Target: a GIY-YIG nuclease family protein from Bradyrhizobium, possibly a single domain of it.

Target sequence: MPPYHQRDLQRQSEVPGPLVYLISTDNPEFVKIGFTTRLEGRLKSLQTASHVEPTVHLTIPGTVSLERELHRRFEAARYNREWFRLTEEIKTFIAAEGRG

Starting nanobody, numbered sequentially along the chain: EVKLVESGGGLVQPGGSLRLSCAASGSLSSLYEVGWYRQTPGKQRDLVADITDYGDTDYGDSVKGRFTISRDNTKNTVYLQMNSLKPEDTAVYYCYGMDTYGTEYWGQGTQVTVSS

Structure prediction before any mutation:
Amino acid sequence: MPPYHQRDLQRQSEVPGPLVYLISTDNPEFVKIGFTTRLEGRLKSLQTASHVEPTVHLTIPGTVSLERELHRRFEAARYNREWFRLTEEIKTFIAAEGRG
Amino acid sequence: EVKLVESGGGLVQPGGSLRLSCAASGSLSSLYEVGWYRQTPGKQRDLVADITDYGDTDYGDSVKGRFTISRDNTKNTVYLQMNSLKPEDTAVYYCYGMDTYGTEYWGQGTQVTVSS
């Protein structure tokens, strides 16, 4: 039986390129729906601005087209700019995409 | 394709103000995110400020409260207002943009020197 340590890839298979994220910071009732090509840098910026470690609810490979589609879909929940109230509709979406 | 050209750099005394401009040769509205990074010799480029097409802004810790980024898509220009300048703000400032596909565009840089 082979040892498992050779199967623990450290960072070589990371999701490339552009993605859409749904992230909460200091107020868990709100979620930011945004786009980035550098998730690690985006998380650092969000942590700096809020002074808390961000909660990543979901990341989806995609471009700004997907991000704008989600903004339109969840418009009724928009708080301002890219921030939305974390409604049951959005929670349902997060759960559905996370299973997929 | 977008080309970014910075202007407004120069020499300024500590406590002074400076306004940087970045002119886009293509349509600025095709860029999801635009902003400014800065670099001192021997260091990596650090975020100064960025702004999305929704108007969300981020600032580096060391400039928050002193610098303000703005974006005018009708004039194809990004601005950085820099107030209360310190010697530590001395760097080459680069205009940066990212289009809706994630392609990055960088300007050539403009020198800002804060010295008495």

The structures and binding effects here, however plausible, are computed predictions rather than measurements.

## Design 1

How does Y54→E + T100→D rate as a change to the nanobody's binding?

Prediction: Neutral, most likely, so the starting design remains the running best. Y54 in CDR2 hydrogen-bonds to target E67 and H71, while T100 in CDR3 rests against target V64. The variant has no reliable modelled pose, so the tie says little about whether acids suit these sites.

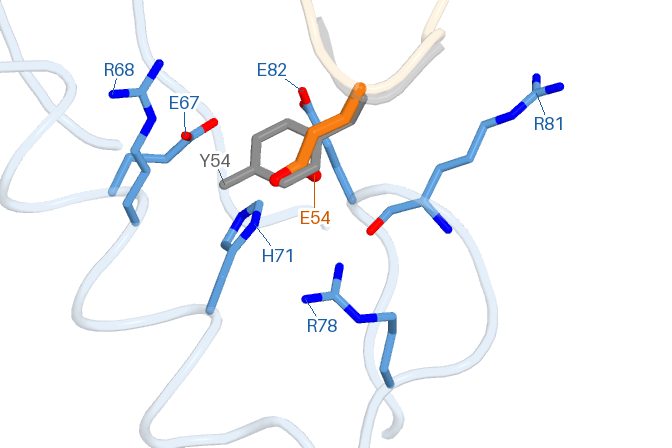
Y54→E near target E67, H71 and E82, with the old side chain gray, the new one orange and target residues blue. Only one of the repeated predictions is pictured each time, with dashes for its possible hydrogen bonds; the text goes by what most predictions agree on, which may be fewer bonds.

## Design 2

What's Y101→R + G102→R likely to do to binding?

Prediction: Likely diminish it. Both CDR3 residues originally just graze the target around F35. The variant cannot be placed with confidence, but two long, charged side chains may be hard to fit beside this hydrophobic patch.

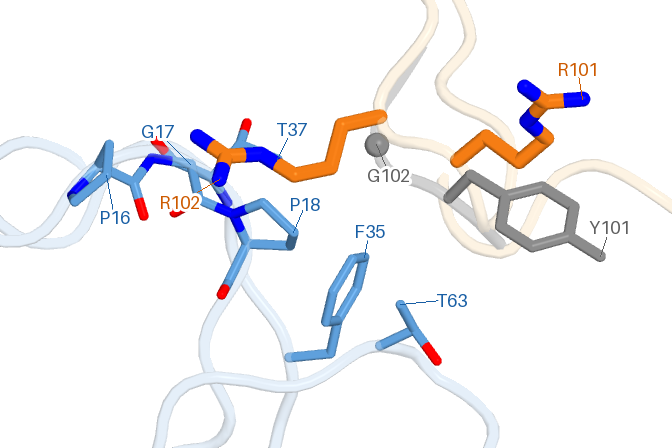
Y101→R + G102→R, overlaid on the earlier pose, near target P18, F35 and T37.

## Design 3

Would M98→L + Y101→V hurt how this binder sticks to the target?

Prediction: No, it should help, and this becomes the running best. In CDR3, L98 lies against target F35 and T37 as methionine did. V101 keeps tyrosine's light touch on target P18 and F35 and also brushes T63. Compact hydrophobic residues may fit better here, though such similar contacts hardly explain the gain.

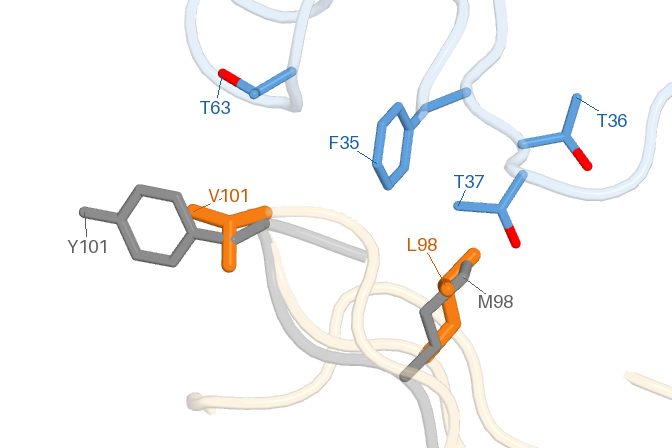
M98→L + Y101→V beside target F35, T37 and T63.

## Design 4

How does D56→I + T100→P rate for binding?

Prediction: Very harmful, most likely, with no dependable pose. Isoleucine cannot keep the salt bridge from CDR2's D56 to target K32. Proline has no backbone NH and could disrupt T100's backbone hydrogen bond with target V64. Either might account for the drop.

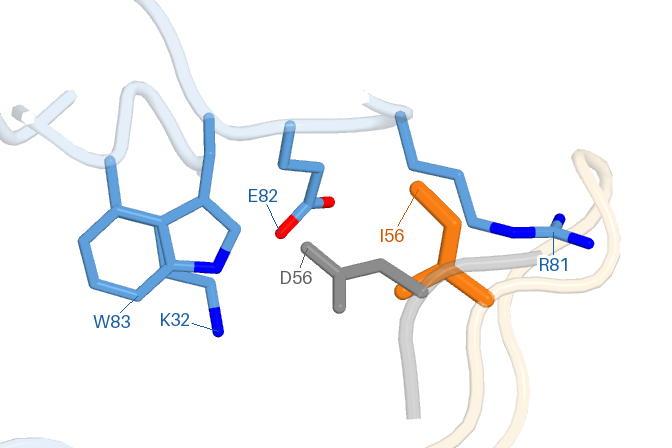
D56→I near target K32, R81 and E82.

## Design 5

What's G55→D + T100→S likely to do to binding?

Prediction: Likely weaken it. Yet D55 in CDR2 keeps the backbone hydrogen bond to target R81, and S100 keeps both the bond and the packing with target V64. The contacts leave the loss unexplained; glycine's flexibility or threonine's methyl group may matter.

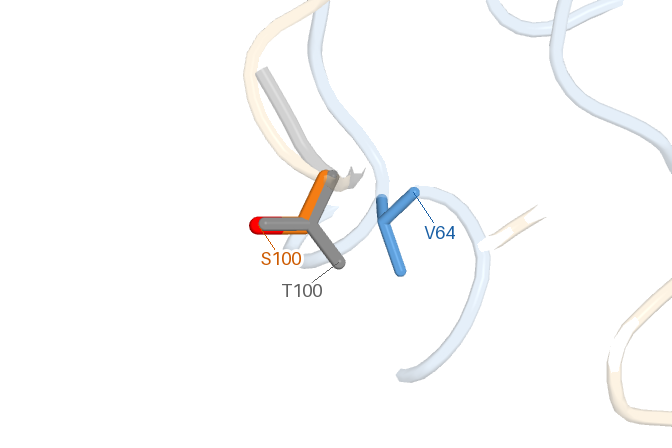
T100→S beside target V64.

## Design 6

Would D53→E + D58→H hurt the binder's hold on the target?

Prediction: No, it should help a great deal, making this the running best. In CDR2, E53 retains the salt bridge to target R68, despite nearing the like-charged E67. Position 58 gives up a salt bridge to target R42 and a hydrogen bond to S45, but histidine packs against R42 and hydrogen-bonds to it and K32.

Target E67 also trades its hydrogen bond with binder Y54 for bonding and packing with Y32. The benefit may come from this wider resettling, and neither mutation can claim it alone.

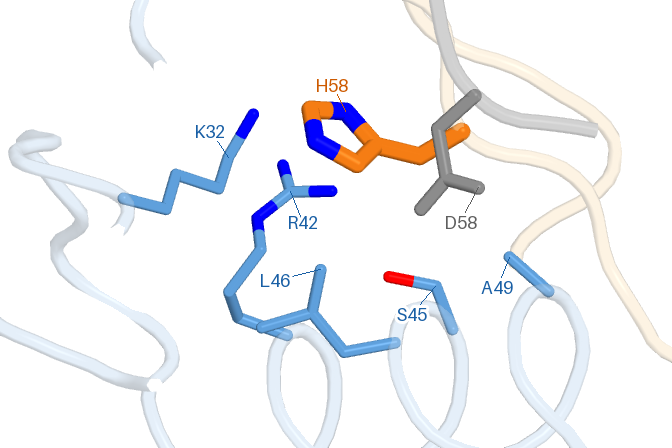
D58→H among target K32, R42 and S45.

## Design 7

How does Y54→F + D56→T rate as a modification?

Prediction: Harmful to binding, most likely. F54 still lies against target H71 and E82 but no longer packs against R81. T56 hydrogen-bonds to target E82, yet loses aspartate's packing and its salt bridge to K32. That charge pair may be worth more than relief from the repulsion with E82.

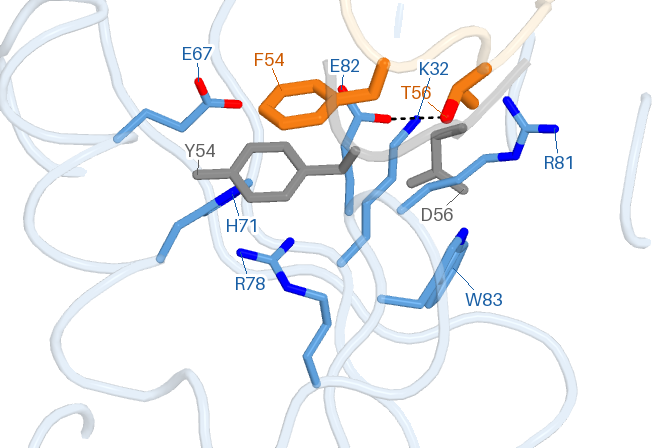
Y54→F + D56→T near target K32, H71, R81 and E82.

## Design 8

What's E33→Y + T100→M likely to do to binding?

Prediction: Likely diminish it sharply, and no trustworthy pose emerges. Tyrosine removes the charge that pairs CDR1's E33 with target R42. Methionine puts a longer chain where T100 meets target V64, possibly crowding that backbone contact.

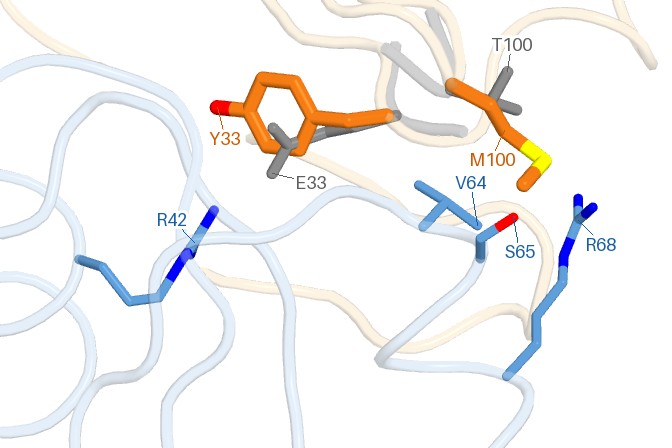
E33→Y + T100→M, overlaid on the earlier pose, near target R42, V64 and R68.

## Design 9

Would Y32→S + D50→T hurt binding?

Prediction: Yes, it's predicted to hurt badly. Y32 in CDR1 packs against target F35, V64 and E67 and hydrogen-bonds to E67 and E82; little serine keeps only V64. In CDR2, T50 loses aspartate's salt bridge to target R42 and makes no lasting contact. Two anchors appear to go at once.

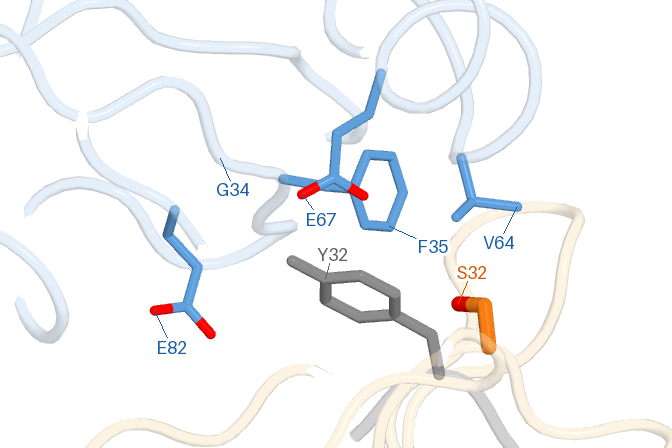
Y32→S near target F35, V64, E67 and E82.

## Design 10

How does Y32→I + E104→S rate for binding?

Prediction: Very harmful, most likely, and the pose is uncertain. Isoleucine is hydrophobic but lacks tyrosine's reach and its hydroxyl for target E67 and E82. Serine cannot reproduce the salt bridge between CDR3's E104 and target R38.

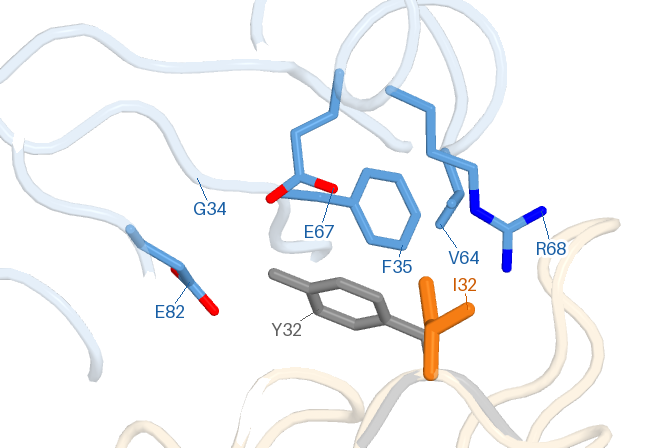
Y32→I, overlaid on the earlier pose, near target F35, V64, E67 and E82.

## Design 11

What's Y32→R + V101→R likely to do to binding?

Prediction: Likely reduce it greatly. R32 could in principle pair with target E67 or E82, but the model finds no convincing pose. Both mutations bring charge close to target F35, where uncharged side chains may be easier to accommodate.

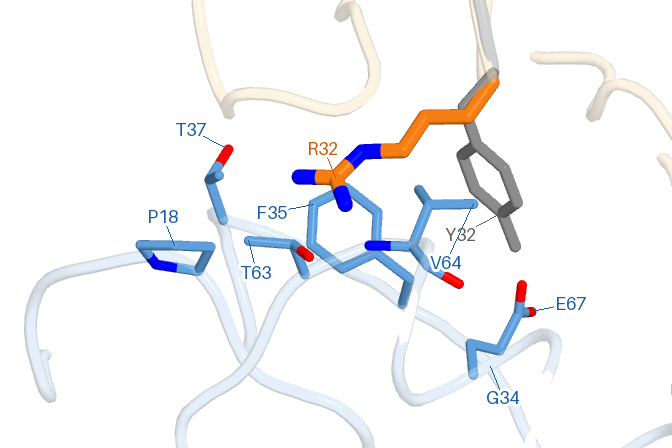
Y32→R, overlaid on the earlier pose, near target F35, V64 and E67.

## Design 12

Would Y54→F + Y59→W hurt how the binder sticks?

Prediction: No, it should help, and this is the new running best. F54 packs against target E67, H71 and E82, giving up tyrosine's contacts with R81. W59 in CDR2 only skims target S45 and T48, as tyrosine did. Binder H58 loses its hydrogen bond to target R42, so the contacts do not clearly explain the gain.

Y54→F also appears in design 7, which suggests that the partner mutation matters: D56→T may cost there, or Y59→W may help here.

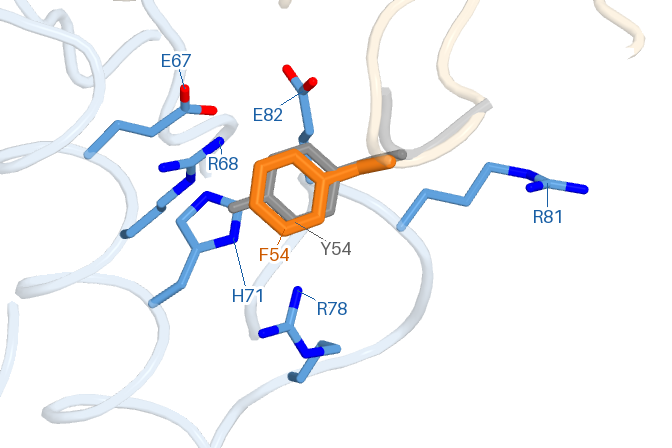
Y54→F beside target E67, H71 and E82.

## Design 13

How does Y32→K + D50→I rate as a modification?

Prediction: Very harmful to binding, most likely. Lysine removes the ring lying against target F35 and V64, and isoleucine cannot pair with target R42 as D50 does. Without a credible pose, these remain only possible causes.

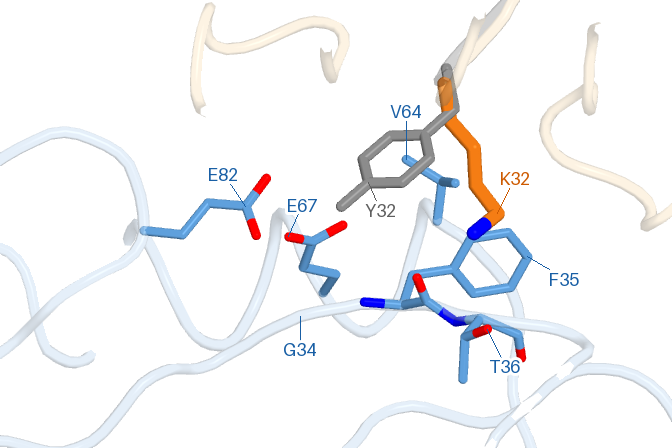
Y32→K, overlaid on the earlier pose, near target F35, V64, E67 and E82.

## Design 14

What's Y32→H + W59→F likely to do to binding?

Prediction: Likely diminish it. H32 keeps the packing with target F35 and V64 and the hydrogen bond to E67, but loses the bond to E82 and the packing with E67. F59 still grazes target S45 and T48, and binder K64 gains contacts with target T48 and H51. The shorter ring at 32 seems only a partial substitute for tyrosine.

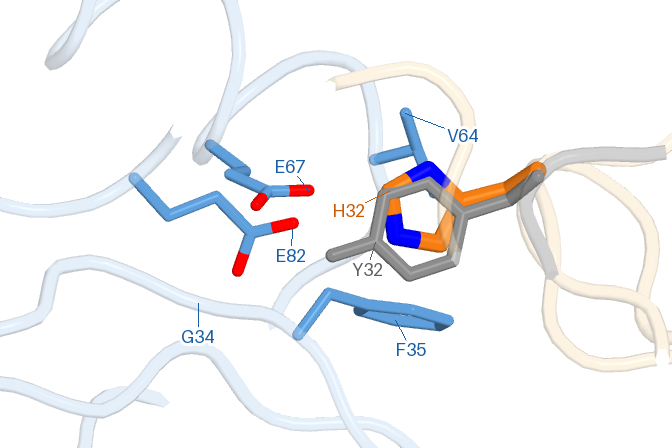
Y32→H among target F35, V64, E67 and E82.

## Design 15

Would E53→P + Y96→L hurt binding?

Prediction: Yes, severely. P53 loses the salt bridge to target R68, and binder T52, F54 and H58 each lose some packing, suggesting that proline distorts CDR2. L96 in CDR3 keeps tyrosine's faint contact with target R38 but not with T37.

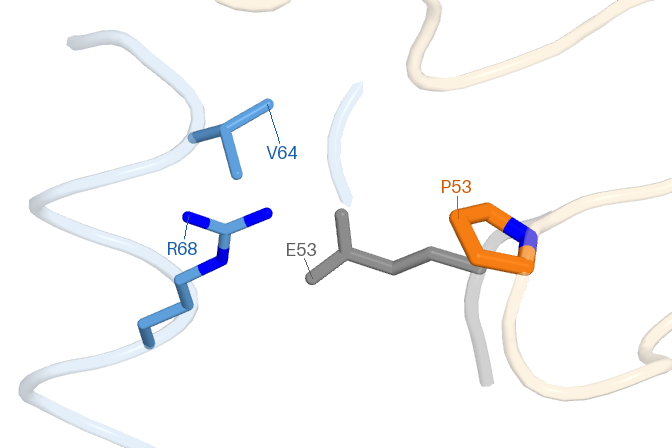
E53→P near target V64 and R68.

## Design 16

How does F54→D + V101→T rate for binding?

Prediction: Harmful, most likely. D54 loses the ring's packing with target E67 and H71 and, though it touches R81, sets a negative charge near E67 and E82. T101 only brushes target T63, which valine packs against. Repulsion and looser packing could both contribute.

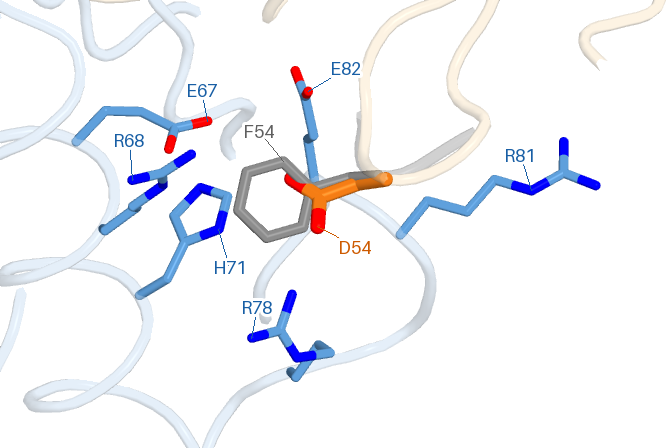
F54→D near target E67, H71, R81 and E82.

## Design 17

What's Y32→K + T100→D likely to do to binding?

Prediction: Likely weaken it greatly. This is despite new salt bridges from K32 to target E67 and E82 and from D100 to target R68, with both residues still touching target V64. Binder F54 loses its packing with target E67, and V101 with target T63. The new pairs may not repay the cost of burying charges and losing tyrosine's ring.

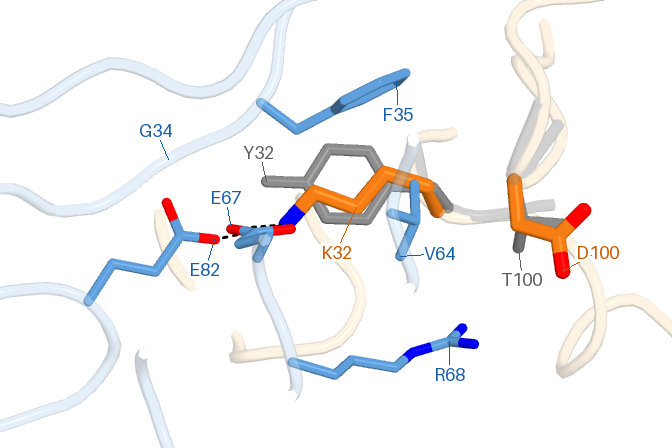
Y32→K + T100→D near target V64, E67, R68 and E82.

## What the target wants

The best overall is design 12, carrying D53→E + Y54→F + D58→H + Y59→W + M98→L + Y101→V. It is predicted to bind far better than the start, with a confidently modelled interface.

Final sequence: EVKLVESGGGLVQPGGSLRLSCAASGSLSSLYEVGWYRQTPGKQRDLVADITEFGDTHWGDSVKGRFTISRDNTKNTVYLQMNSLKPEDTAVYYCYGLDTVGTEYWGQGTQVTVSS

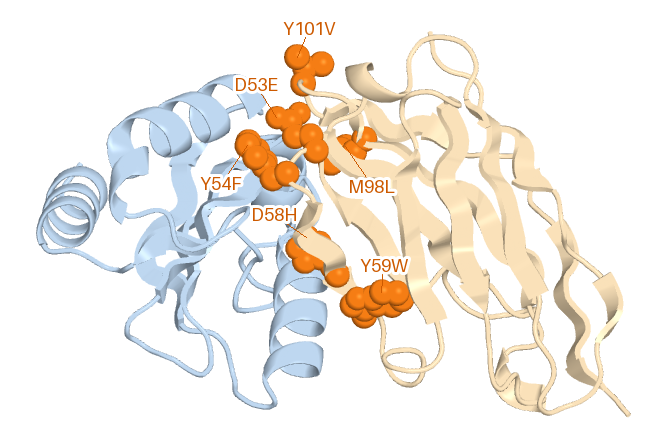
The final complex, with the target pale blue, the binder pale orange and side chains that differ from the start as orange spheres.

Although the mutations all come in pairs, the predictions consistently favor tyrosine at binder position 32, its ring against target F35 and V64 and its hydroxyl reaching E67 and E82. They also favor an aromatic ring at 54 against target H71, and compact L98, T100 and V101 along target F35, V64 and T63, with T100's backbone hydrogen bond intact.

Around these, the predictions favor acids facing the target's basic residues: binder E33 and D50 with R42, E53 with R68, D56 with K32, and E104 with R38. Position 58 is an exception, where the best design lays histidine against target K32 and R42. Binder T52 and D61 add hydrogen bonds to target E82 and T48.

The predictions argue against replacing Y32, stripping those acids, putting proline at 53 or 100, or placing arginine beside target F35. Extra salt bridges are not expected to make up for lost packing.